# Mutating an antibody Fv against an exonuclease domain-containing protein

The target was an exonuclease domain-containing protein from the Bacillus cereus group.

Target sequence: MDRDQFVLLDTETIGLTLTDQIIEISVIDLNGNILLNSLVKPTINIPAEAASIHGITNAMVHDAPSWKAIYKELREVTVGKTLLIYNDEYDIGMIENTCIANKIEFKNLRILNPNVL

Starting Fv, with heavy and light chains each numbered sequentially: VH: EVQLVESGGGLVQPGGSLRLSCAASGFTFSYYRIHWVRQAPGKGLEWVAYIKASDGLTDYADSVKGRFTISADTSKNTAYLQMNSLRAEDTAVYYCSRAAKDRDGGLLLLYWGQGTLVTVSS VL: DIQMTQSPSSLSASVGDRVTITCRASQAISNLLAWYQQKPGKAPKLLIYAASSLQSGVPSRFSGSGSGTDFTLTISSLQPEDFATYYCQSTGSTPTFGQGTKVEIK

Structure prediction before any mutation:
Amino acid sequence: MDRDQFVLLDTETIGLTLTDQIIEISVIDLNGNILLNSLVKPTINIPAEAASIHGITNAMVHDAPSWKAIYKELREVTVGKTLLIYNDEYDIGMIENTCIANKIEFKNLRILNPNVL
Amino acid sequence: EVQLVESGGGLVQPGGSLRLSCAASGFTFSYYRIHWVRQAPGKGLEWVAYIKASDGLTDYADSVKGRFTISADTSKNTAYLQMNSLRAEDTAVYYCSRAAKDRDGGLLLLYWGQGTLVTVSS
Amino acid sequence: DIQMTQSPSSLSASVGDRVTITCRASQAISNLLAWYQQKPGKAPKLLIYAASSLQSGVPSRFSGSGSGTDFTLTISSLQPEDFATYYCQSTGSTPTFGQGTKVEIK
Repeated sequence: MDRDQFVLLDTETIGLTLTDQIIEISVIDLNGNILLNSLVKPTINIPAEAASIHGITNAMVHDAPSWKAIYKELREVTVGKTLLIYNDEYDIGMIENTCIANKIEFKNLRILNPNVL
Repeated sequence: EVQLVESGGGLVQPGGSLRLSCAASGFTFSYYRIHWVRQAPGKGLEWVAYIKASDGLTDYADSVKGRFTISADTSKNTAYLQMNSLRAEDTAVYYCSRAAKDRDGGLLLLYWGQGTLVTVSS
Repeated sequence: DIQMTQSPSSLSASVGDRVTITCRASQAISNLLAWYQQKPGKAPKLLIYAASSLQSGVPSRFSGSGSGTDFTLTISSLQPEDFATYYCQSTGSTPTFGQGTKVEIK
């Protein structure tokens, strides 16, 4: 087994709806090295109620990179690698929602749900 | 912008066959489960089948196993429901739906087409 | 398989009334429960998922509660546009729908 071909993904979204945008994303390898860790400036305001739950405020994301910049970096750090995602349909949905909100073409990512093994 | 359009419904005799199509747009087809859900006239919703093209996963309700086959053509962003050995009780509006999962892994039917009517009658 | 039983099968209520619909699962399903609204001639629309989470664009007069086997959809102040049939669905396996509850406005 080659651990170097896998990375782990984690995201935070504006709220709890199935159509919310990503406001934080991280990618690490299986050795724990951080390949990507960034806030994301959403295209809409973060409601105060959501901020009280996840702790990410409009002030915190005001100068954060756009999703366009972050998605480019996500693609770069995942080149030739497989994303290990336990709830893949959820995280893929959030990435694609965020692409749509930012008018960016979602491109296929190589994904493995460890539970399918 | 997500759209699902069903087609292929119509009148068919018992024992006959029909193929339904679900043309999808506005999302990456292969990553999501496409479900068929039917509703007999005046009745409730009944799940029929799903396909997740990226993983090759399919499943069927017991009421249709062995008679219905779900498939997909990812190059056309289209799911198909081949219905064989049709019975009067298969008469329904057939909806396709794109699923999503919530954070806890719950399977939700988030987007729906407008449905296509299948009538199985002598 | 999980069976979902809704109650009541139908009800009539006036605009402004509080309406409560219940759904019982044949075995415990944690919070893996969704609610849908369907108006005549239309496809169903997701209202609530994870028992209590409100889907985007759904008015706040809709709320869900419960866990395990017993779940409730509440409409706090019924509006004319809430005339519809409501379905619960188990979300932890293949989808299983309740039989529906028809809400009629007096």

Nothing was measured in a laboratory; every structure and outcome was a computed prediction.

## 1. Heavy 32, 101 and 104

The heavy chain received arginine in place of Tyr32, glycine in place of Lys101 and proline in place of Asp104. Tyr32 had hydrogen-bonded to target Glu96, Lys101 had salt-bridged target Glu89, and Asp104 had grazed target Asn87. Against the starting design, predicted binding was far weaker. No reliable pose emerged; lost polar contacts or altered loop flexibility may have been responsible.

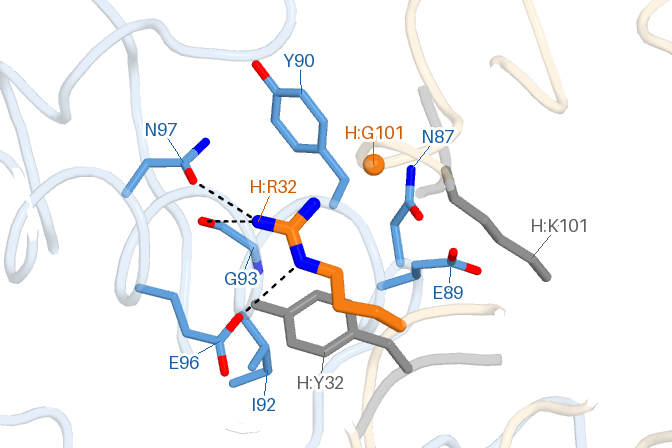
Arginine in place of heavy Tyr32 and glycine in place of heavy Lys101 near target Glu89, Tyr90 and Glu96, with old side chains gray, new ones orange and target residues blue. Here and below, any dashes link polar atoms that lie close in one sampled model; the text goes by what most predictions agree on, which may be fewer bonds.

## 2. Heavy 52 and 103

Asparagine stood in place of heavy Lys52, and aspartate in place of heavy Arg103. The lysine had paired with target Asp88 and Glu89, the arginine with target Glu12. Carrying these mutations, the binder formed a far weaker predicted interaction than the working design. Its placement was uncertain, but withdrawing positive charge from an acidic surface was probably costly.

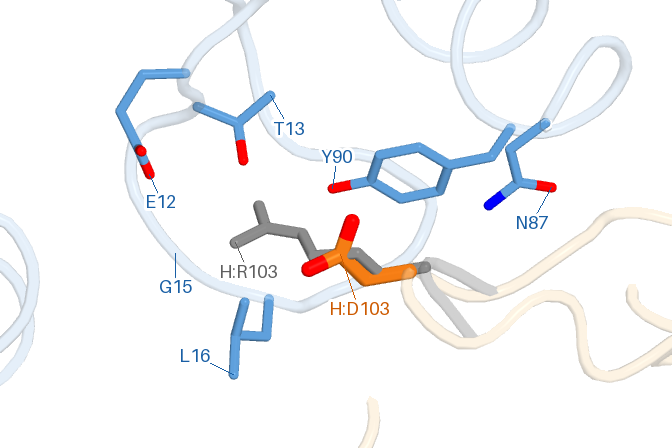
Aspartate in place of heavy Arg103, near target Glu12, Thr13 and Tyr90.

## 3. Heavy 102 and light 56

Tyrosine went in place of heavy Asp102, whose backbone had hydrogen-bonded to target Asn87, and aspartate in place of light Ser56, which had rested on target Thr17. Modelled with the target, the mutant seemed a much weaker binder. The tyrosine reached target Leu18, but the new aspartate only brushed Thr17. Heavy Lys52 and Lys101 lost their salt bridges to target Glu89, a likely cost.

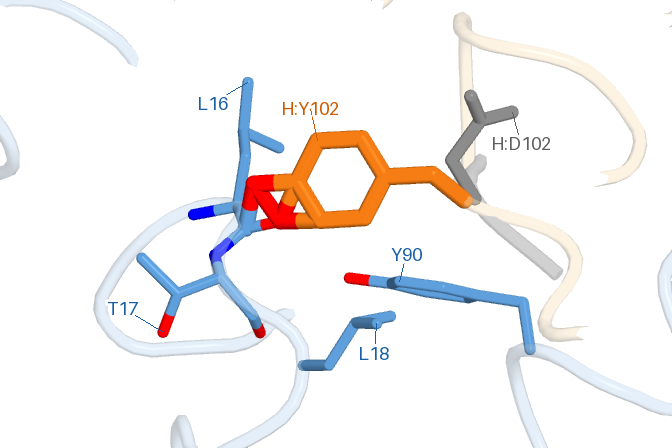
Tyrosine in place of heavy Asp102, near target Leu18 and Tyr90.

## 4. Heavy 31 and 33

This mutant had serine in place of heavy Tyr31 and asparagine in place of heavy Arg33. The tyrosine had lain against target Ile92, Phe106, Asn108 and Ile111; the arginine had paired with target Glu89. Here, predicted binding got much worse. No dependable pose was found, though serine was plausibly too small and polar for that largely hydrophobic patch.

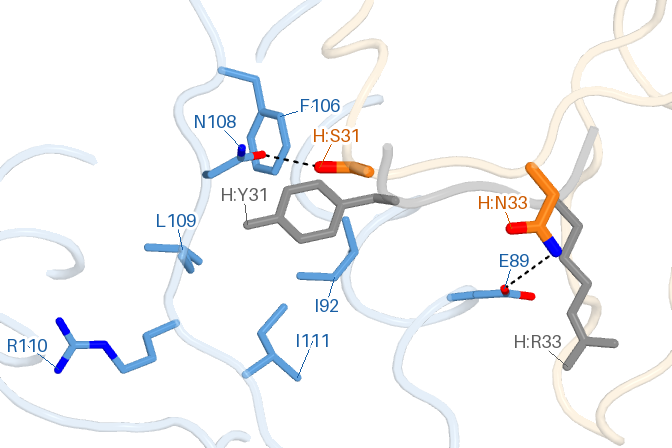
Serine in place of heavy Tyr31 and asparagine in place of heavy Arg33, near target Glu89, Ile92 and Phe106.

## 5. Heavy 27, 31 and 107

The heavy chain took tyrosine in place of Phe27, leucine in place of Tyr31 and isoleucine in place of Leu107. Phe27 and Leu107 had scarcely met the target, whereas Tyr31 had covered its patch and hydrogen-bonded to the backbone of target Leu109. The mutant was predicted to bind less strongly than the working design. Heavy Leu31 reached only target Phe106, and the other new residues contributed little, suggesting that the ring and hydroxyl of Tyr31 were missed.

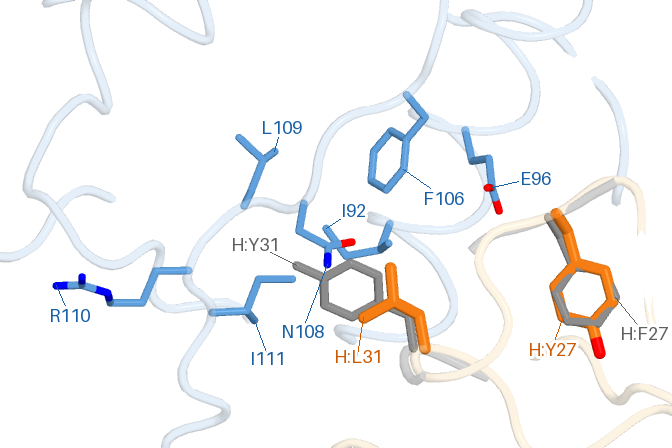
Leucine in place of heavy Tyr31 and tyrosine in place of heavy Phe27, near target Glu96, Phe106 and Leu109.

## 6. Heavy 28, 102 and 110

The heavy mutations were valine in place of Thr28, serine in place of Asp102 and glycine in place of Leu110. The old residues had engaged target Glu96 and Phe106, Asn87, and Leu18, respectively. Owing to these mutations, the modelled complex weakened greatly. Without a trustworthy pose, lost hydrogen bonding and poorer cover for Leu18 remained only possible causes.

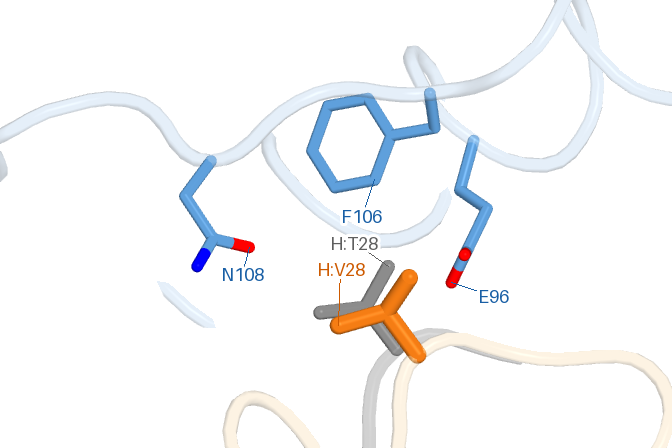
Valine in place of heavy Thr28, overlaid on the earlier pose near target Glu96 and Phe106.

## 7. Heavy 32 and light 49

Leucine went in place of heavy Tyr32, and phenylalanine in place of light Tyr49, a framework residue. The former tyrosine had hydrogen-bonded to target Glu96, the latter to the backbone of target Leu16 and Thr17. Against the working design, predicted binding was stronger, and both mutations were kept.

Heavy Leu32 settled against target Glu89 and Ile92, and light Phe49 against target Thr17 and Leu18. Target Glu96 gained a salt bridge from heavy Arg98 and packing from heavy Phe27, although heavy Lys52 lost its bridge to Glu89. Removing the bulky heavy-chain tyrosine may have opened Glu96 to a charged partner, but neither mutation was tested alone.

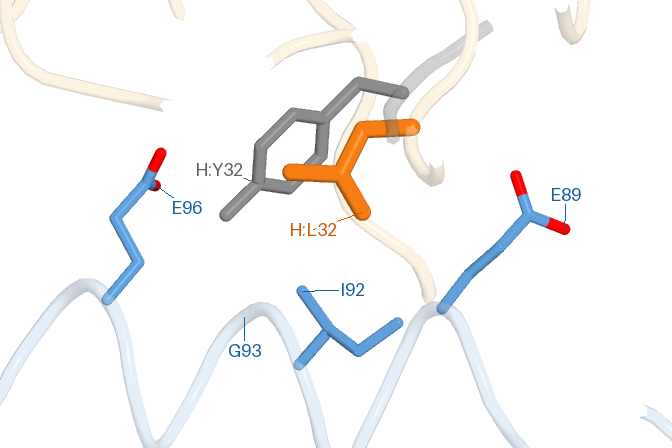
Leucine in place of heavy Tyr32, near target Glu89, Ile92 and Glu96.

## 8. Heavy 102 and light 49

Arginine stood in place of heavy Asp102, by now only loosely in contact, and tyrosine in place of light Phe49, which had covered target Thr17 and Leu18. With this pair, the binder formed a far weaker predicted interaction than the working design. The arginine merely skimmed the target, and the tyrosine retained only Leu18. Heavy Lys101 lost its bridge to target Glu89, perhaps because its loop had shifted.

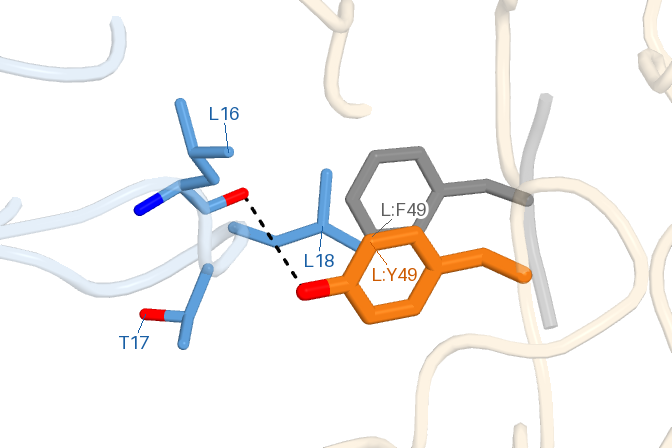
Tyrosine in place of light Phe49, near target Leu16, Thr17 and Leu18.

## 9. Heavy 100 and 102

Valine went in place of heavy Ala100, which had touched target Leu18, and tyrosine in place of heavy Asp102, which had grazed target Leu18, Asn87 and Tyr90. In the modelled complex, the mutant appeared a much weaker binder. Both new residues met Leu18, but heavy Lys101 again lost its salt bridge and heavy Leu32 left target Ile92. Asp102 may have mattered more for loop shape than for direct contact.

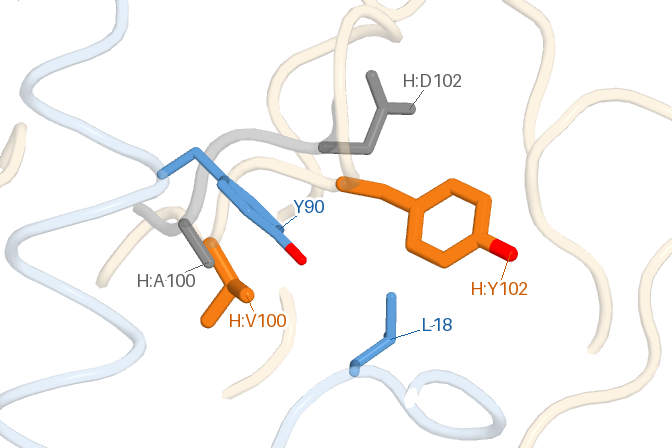
Tyrosine in place of heavy Asp102 and valine in place of heavy Ala100, near target Leu18 and Tyr90.

## 10. Heavy 28 and 32, light 49

Valine stood in place of heavy Thr28, which had hydrogen-bonded to the backbone of target Phe106. Tyrosines returned in place of heavy Leu32 and light Phe49, neighbours of target Ile92 and Leu18, respectively. For this combination, predicted binding got worse. Heavy Val28 lay against Phe106 and heavy Tyr32 regained target Glu96, while heavy Arg98 lost it, consistent with competition for that glutamate.

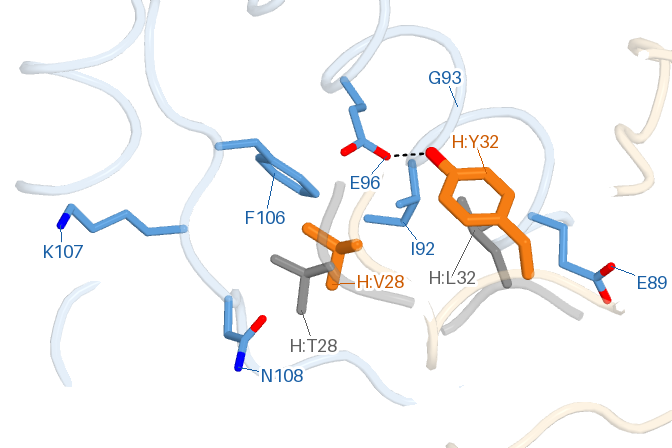
Tyrosine in place of heavy Leu32 and valine in place of heavy Thr28, near target Ile92, Glu96 and Phe106.

## 11. Heavy 98, 101 and 110

The heavy chain received aspartate in place of Arg98 and serines in place of Lys101 and Leu110, the respective partners of target Glu96, Glu89 and Leu18. The mutant was computed to bind far less strongly than the working design. It could not be placed reliably. Stripping away salt bridges and hydrophobic cover, while adding an acid near Glu96, probably explained the decline.

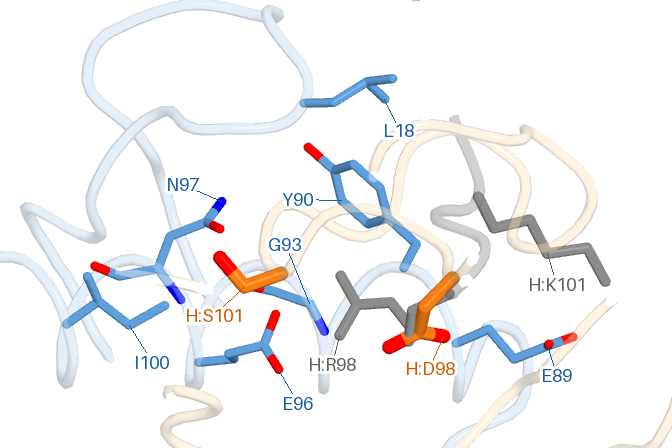
Serine in place of heavy Lys101 and aspartate in place of heavy Arg98, overlaid on the earlier pose near target Glu89 and Glu96.

## 12. Heavy 30 and 101

Glutamine went in place of heavy Ser30, which had lacked a lasting contact, and asparagine in place of heavy Lys101, which had engaged target Glu89 and Tyr90. As a result, the predicted complex weakened sharply. The pose was unresolved, but a short, neutral asparagine was unlikely to replace the lysine's reach and charge.

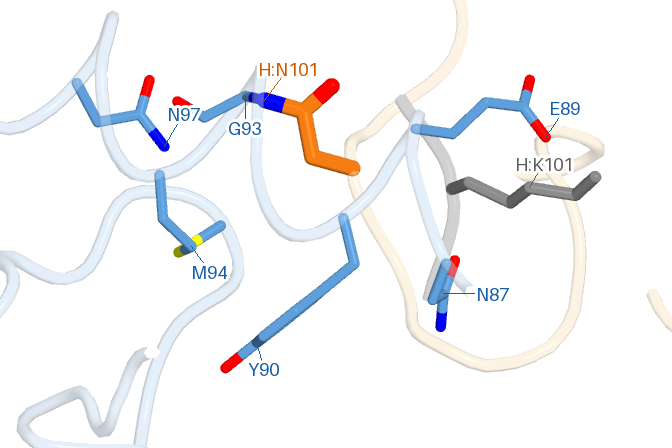
Asparagine in place of heavy Lys101, near target Glu89 and Tyr90.

## 13. Heavy 32 and light 49

Arginine stood in place of heavy Leu32, which had touched target Glu89 and Ile92, and tyrosine in place of light Phe49, which had touched target Thr17 and Leu18. Relative to the working design, predicted binding was weaker. The tyrosine hydrogen-bonded to the backbone of target Leu16. The arginine paired with target Glu96 as heavy Arg98 let go, apparently exchanging salt bridges while forfeiting the leucine's packing.

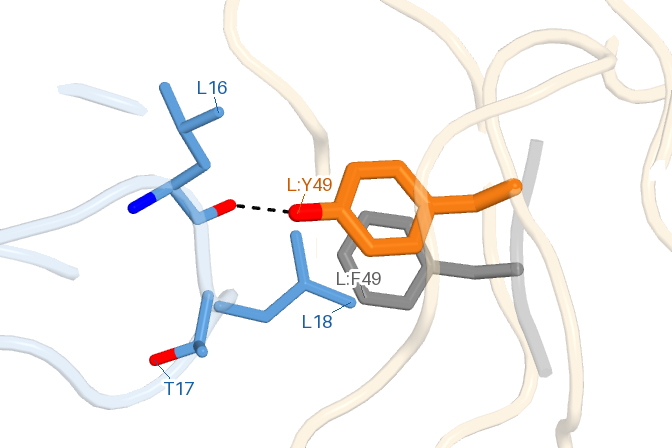
Tyrosine in place of light Phe49, beside target Leu16, Thr17 and Leu18.

## 14. Heavy 26, 28 and 32

The heavy chain took asparagine in place of Gly26 and glutamates in place of Thr28 and Leu32. The glycine had grazed target Glu96 and Ile100; the others had rested on target Phe106 and Ile92, respectively. So mutated, the binder formed a far weaker predicted interaction than the working design. Heavy Asn26 found no stable partner, and heavy Glu28 hydrogen-bonded to target Asn108. Heavy Glu32 sat near Glu96, where repulsion was likely.

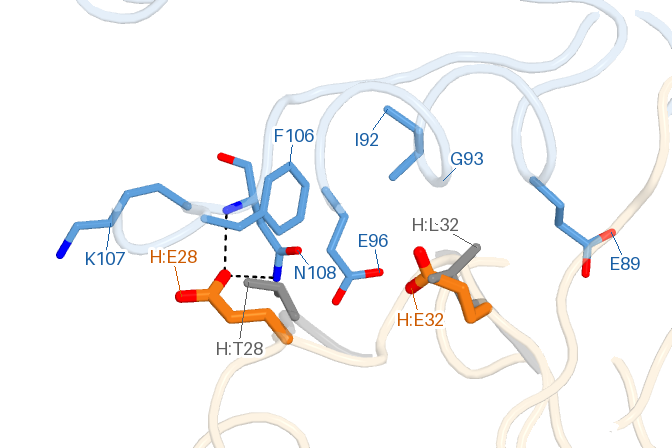
Glutamates in place of heavy Leu32 and Thr28, near target Ile92, Glu96 and Asn108.

## 15. Heavy 33 and light 54

Glutamine went in place of heavy Arg33, which had salt-bridged target Glu89, and glutamate in place of light Leu54, which had brushed target Thr17. Modelled with the target, the mutant seemed a stronger binder, and it became the working design. The glutamine hydrogen-bonded to Glu89, and heavy Lys52 recovered its bridge there. Less crowding of positive charges may have helped, though a contribution from the still peripheral light Glu54 could not be excluded.

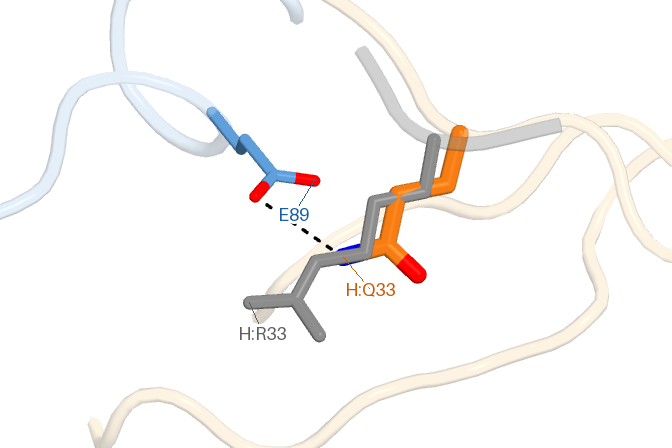
Glutamine in place of heavy Arg33, near target Glu89.

## 16. Heavy 101, light 53 and 92

Arginine stood in place of heavy Lys101, a partner of target Glu89. The light chain took leucine in place of Ser53 and aspartate in place of Gly92, neither previously in steady contact. Here, predicted binding got better, and all three mutations were kept.

The arginine preserved the salt bridge, light Leu53 reached target Leu16, and heavy Arg103 gained a hydrogen bond to target Thr13. Light Asp92 remained unengaged. Added hydrophobic contact with the charge pairing intact was a plausible explanation, although no mutation was isolated.

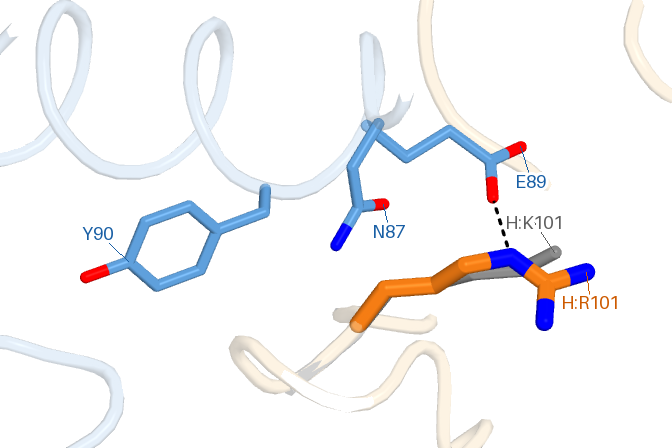
Arginine in place of heavy Lys101, near target Asn87, Glu89 and Tyr90.

## 17. Heavy 28 and 110, light 53

This mutant had valine in place of heavy Thr28, isoleucine in place of heavy Leu110 and aspartate in place of light Leu53. The threonine had hydrogen-bonded to target Glu96 and Phe106; the leucines had touched target Leu18 and Leu16, respectively. The mutant was predicted to bind far less strongly than the working design. The isoleucine kept Leu18, but the valine merely leaned on Phe106, the aspartate left Leu16, and light Gln55 lost its hydrogen bond to target Thr19. These losses probably added up.

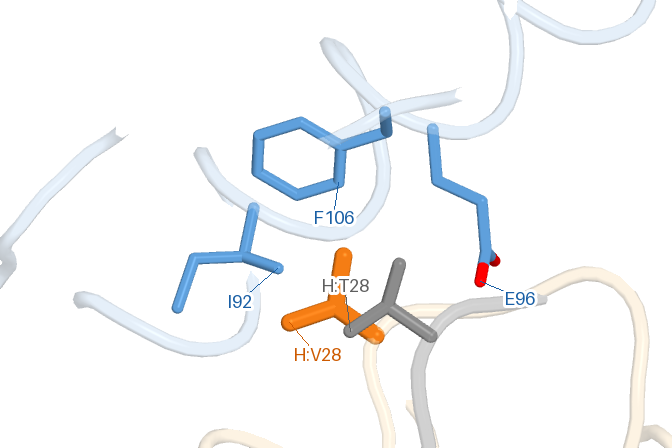
Valine in place of heavy Thr28, near target Ile92, Glu96 and Phe106.

## What the predictions favored

Mutant 16 was the best design, with a confidently modelled interface and far stronger predicted binding than the start. It carried heavy Leu32, Gln33 and Arg101 with light Phe49, Leu53, Glu54 and Asp92.

Final sequence: VH: EVQLVESGGGLVQPGGSLRLSCAASGFTFSYLQIHWVRQAPGKGLEWVAYIKASDGLTDYADSVKGRFTISADTSKNTAYLQMNSLRAEDTAVYYCSRAARDRDGGLLLLYWGQGTLVTVSS VL: DIQMTQSPSSLSASVGDRVTITCRASQAISNLLAWYQQKPGKAPKLLIFAASLEQSGVPSRFSGSGSGTDFTLTISSLQPEDFATYYCQSTDSTPTFGQGTKVEIK

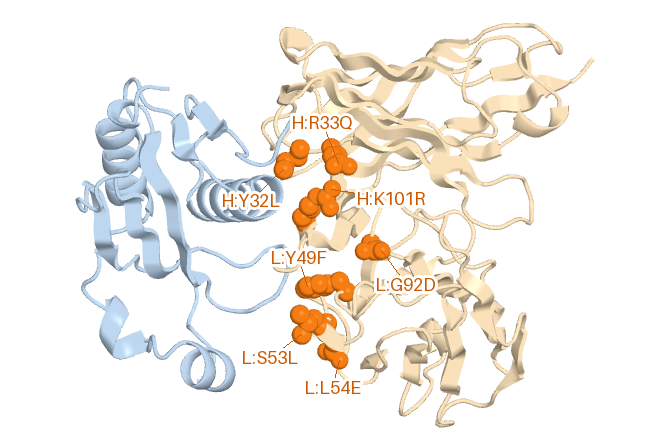
The whole final complex, with the target pale blue, the binder pale orange and side chains that differ from the start as orange spheres.

The predictions favored long, positive side chains facing the target's acids: heavy Lys52 at Asp88 and Glu89, heavy Arg98 at Glu96, heavy Arg101 at Glu89 and heavy Arg103 at Glu12. At heavy 33, a neutral glutamine sufficed.

They also favored cover for the target's hydrophobic patches. Aromatic heavy Tyr31 and aliphatic heavy Leu32 served the patch around Ile92, with heavy Thr28 hydrogen-bonding nearby. Nonpolar heavy Leu108 and Leu110 and light Phe49 and Leu53 served the patch at target Leu16 and Leu18.

Because mutations always came in groups, lessons about single positions remained inferences. The changes to avoid appeared to be acids facing the target's acids or Leu16, a smaller residue at heavy 31, a rival for target Glu96 at heavy 32, loss of charge at heavy 101, and replacement of heavy Asp102.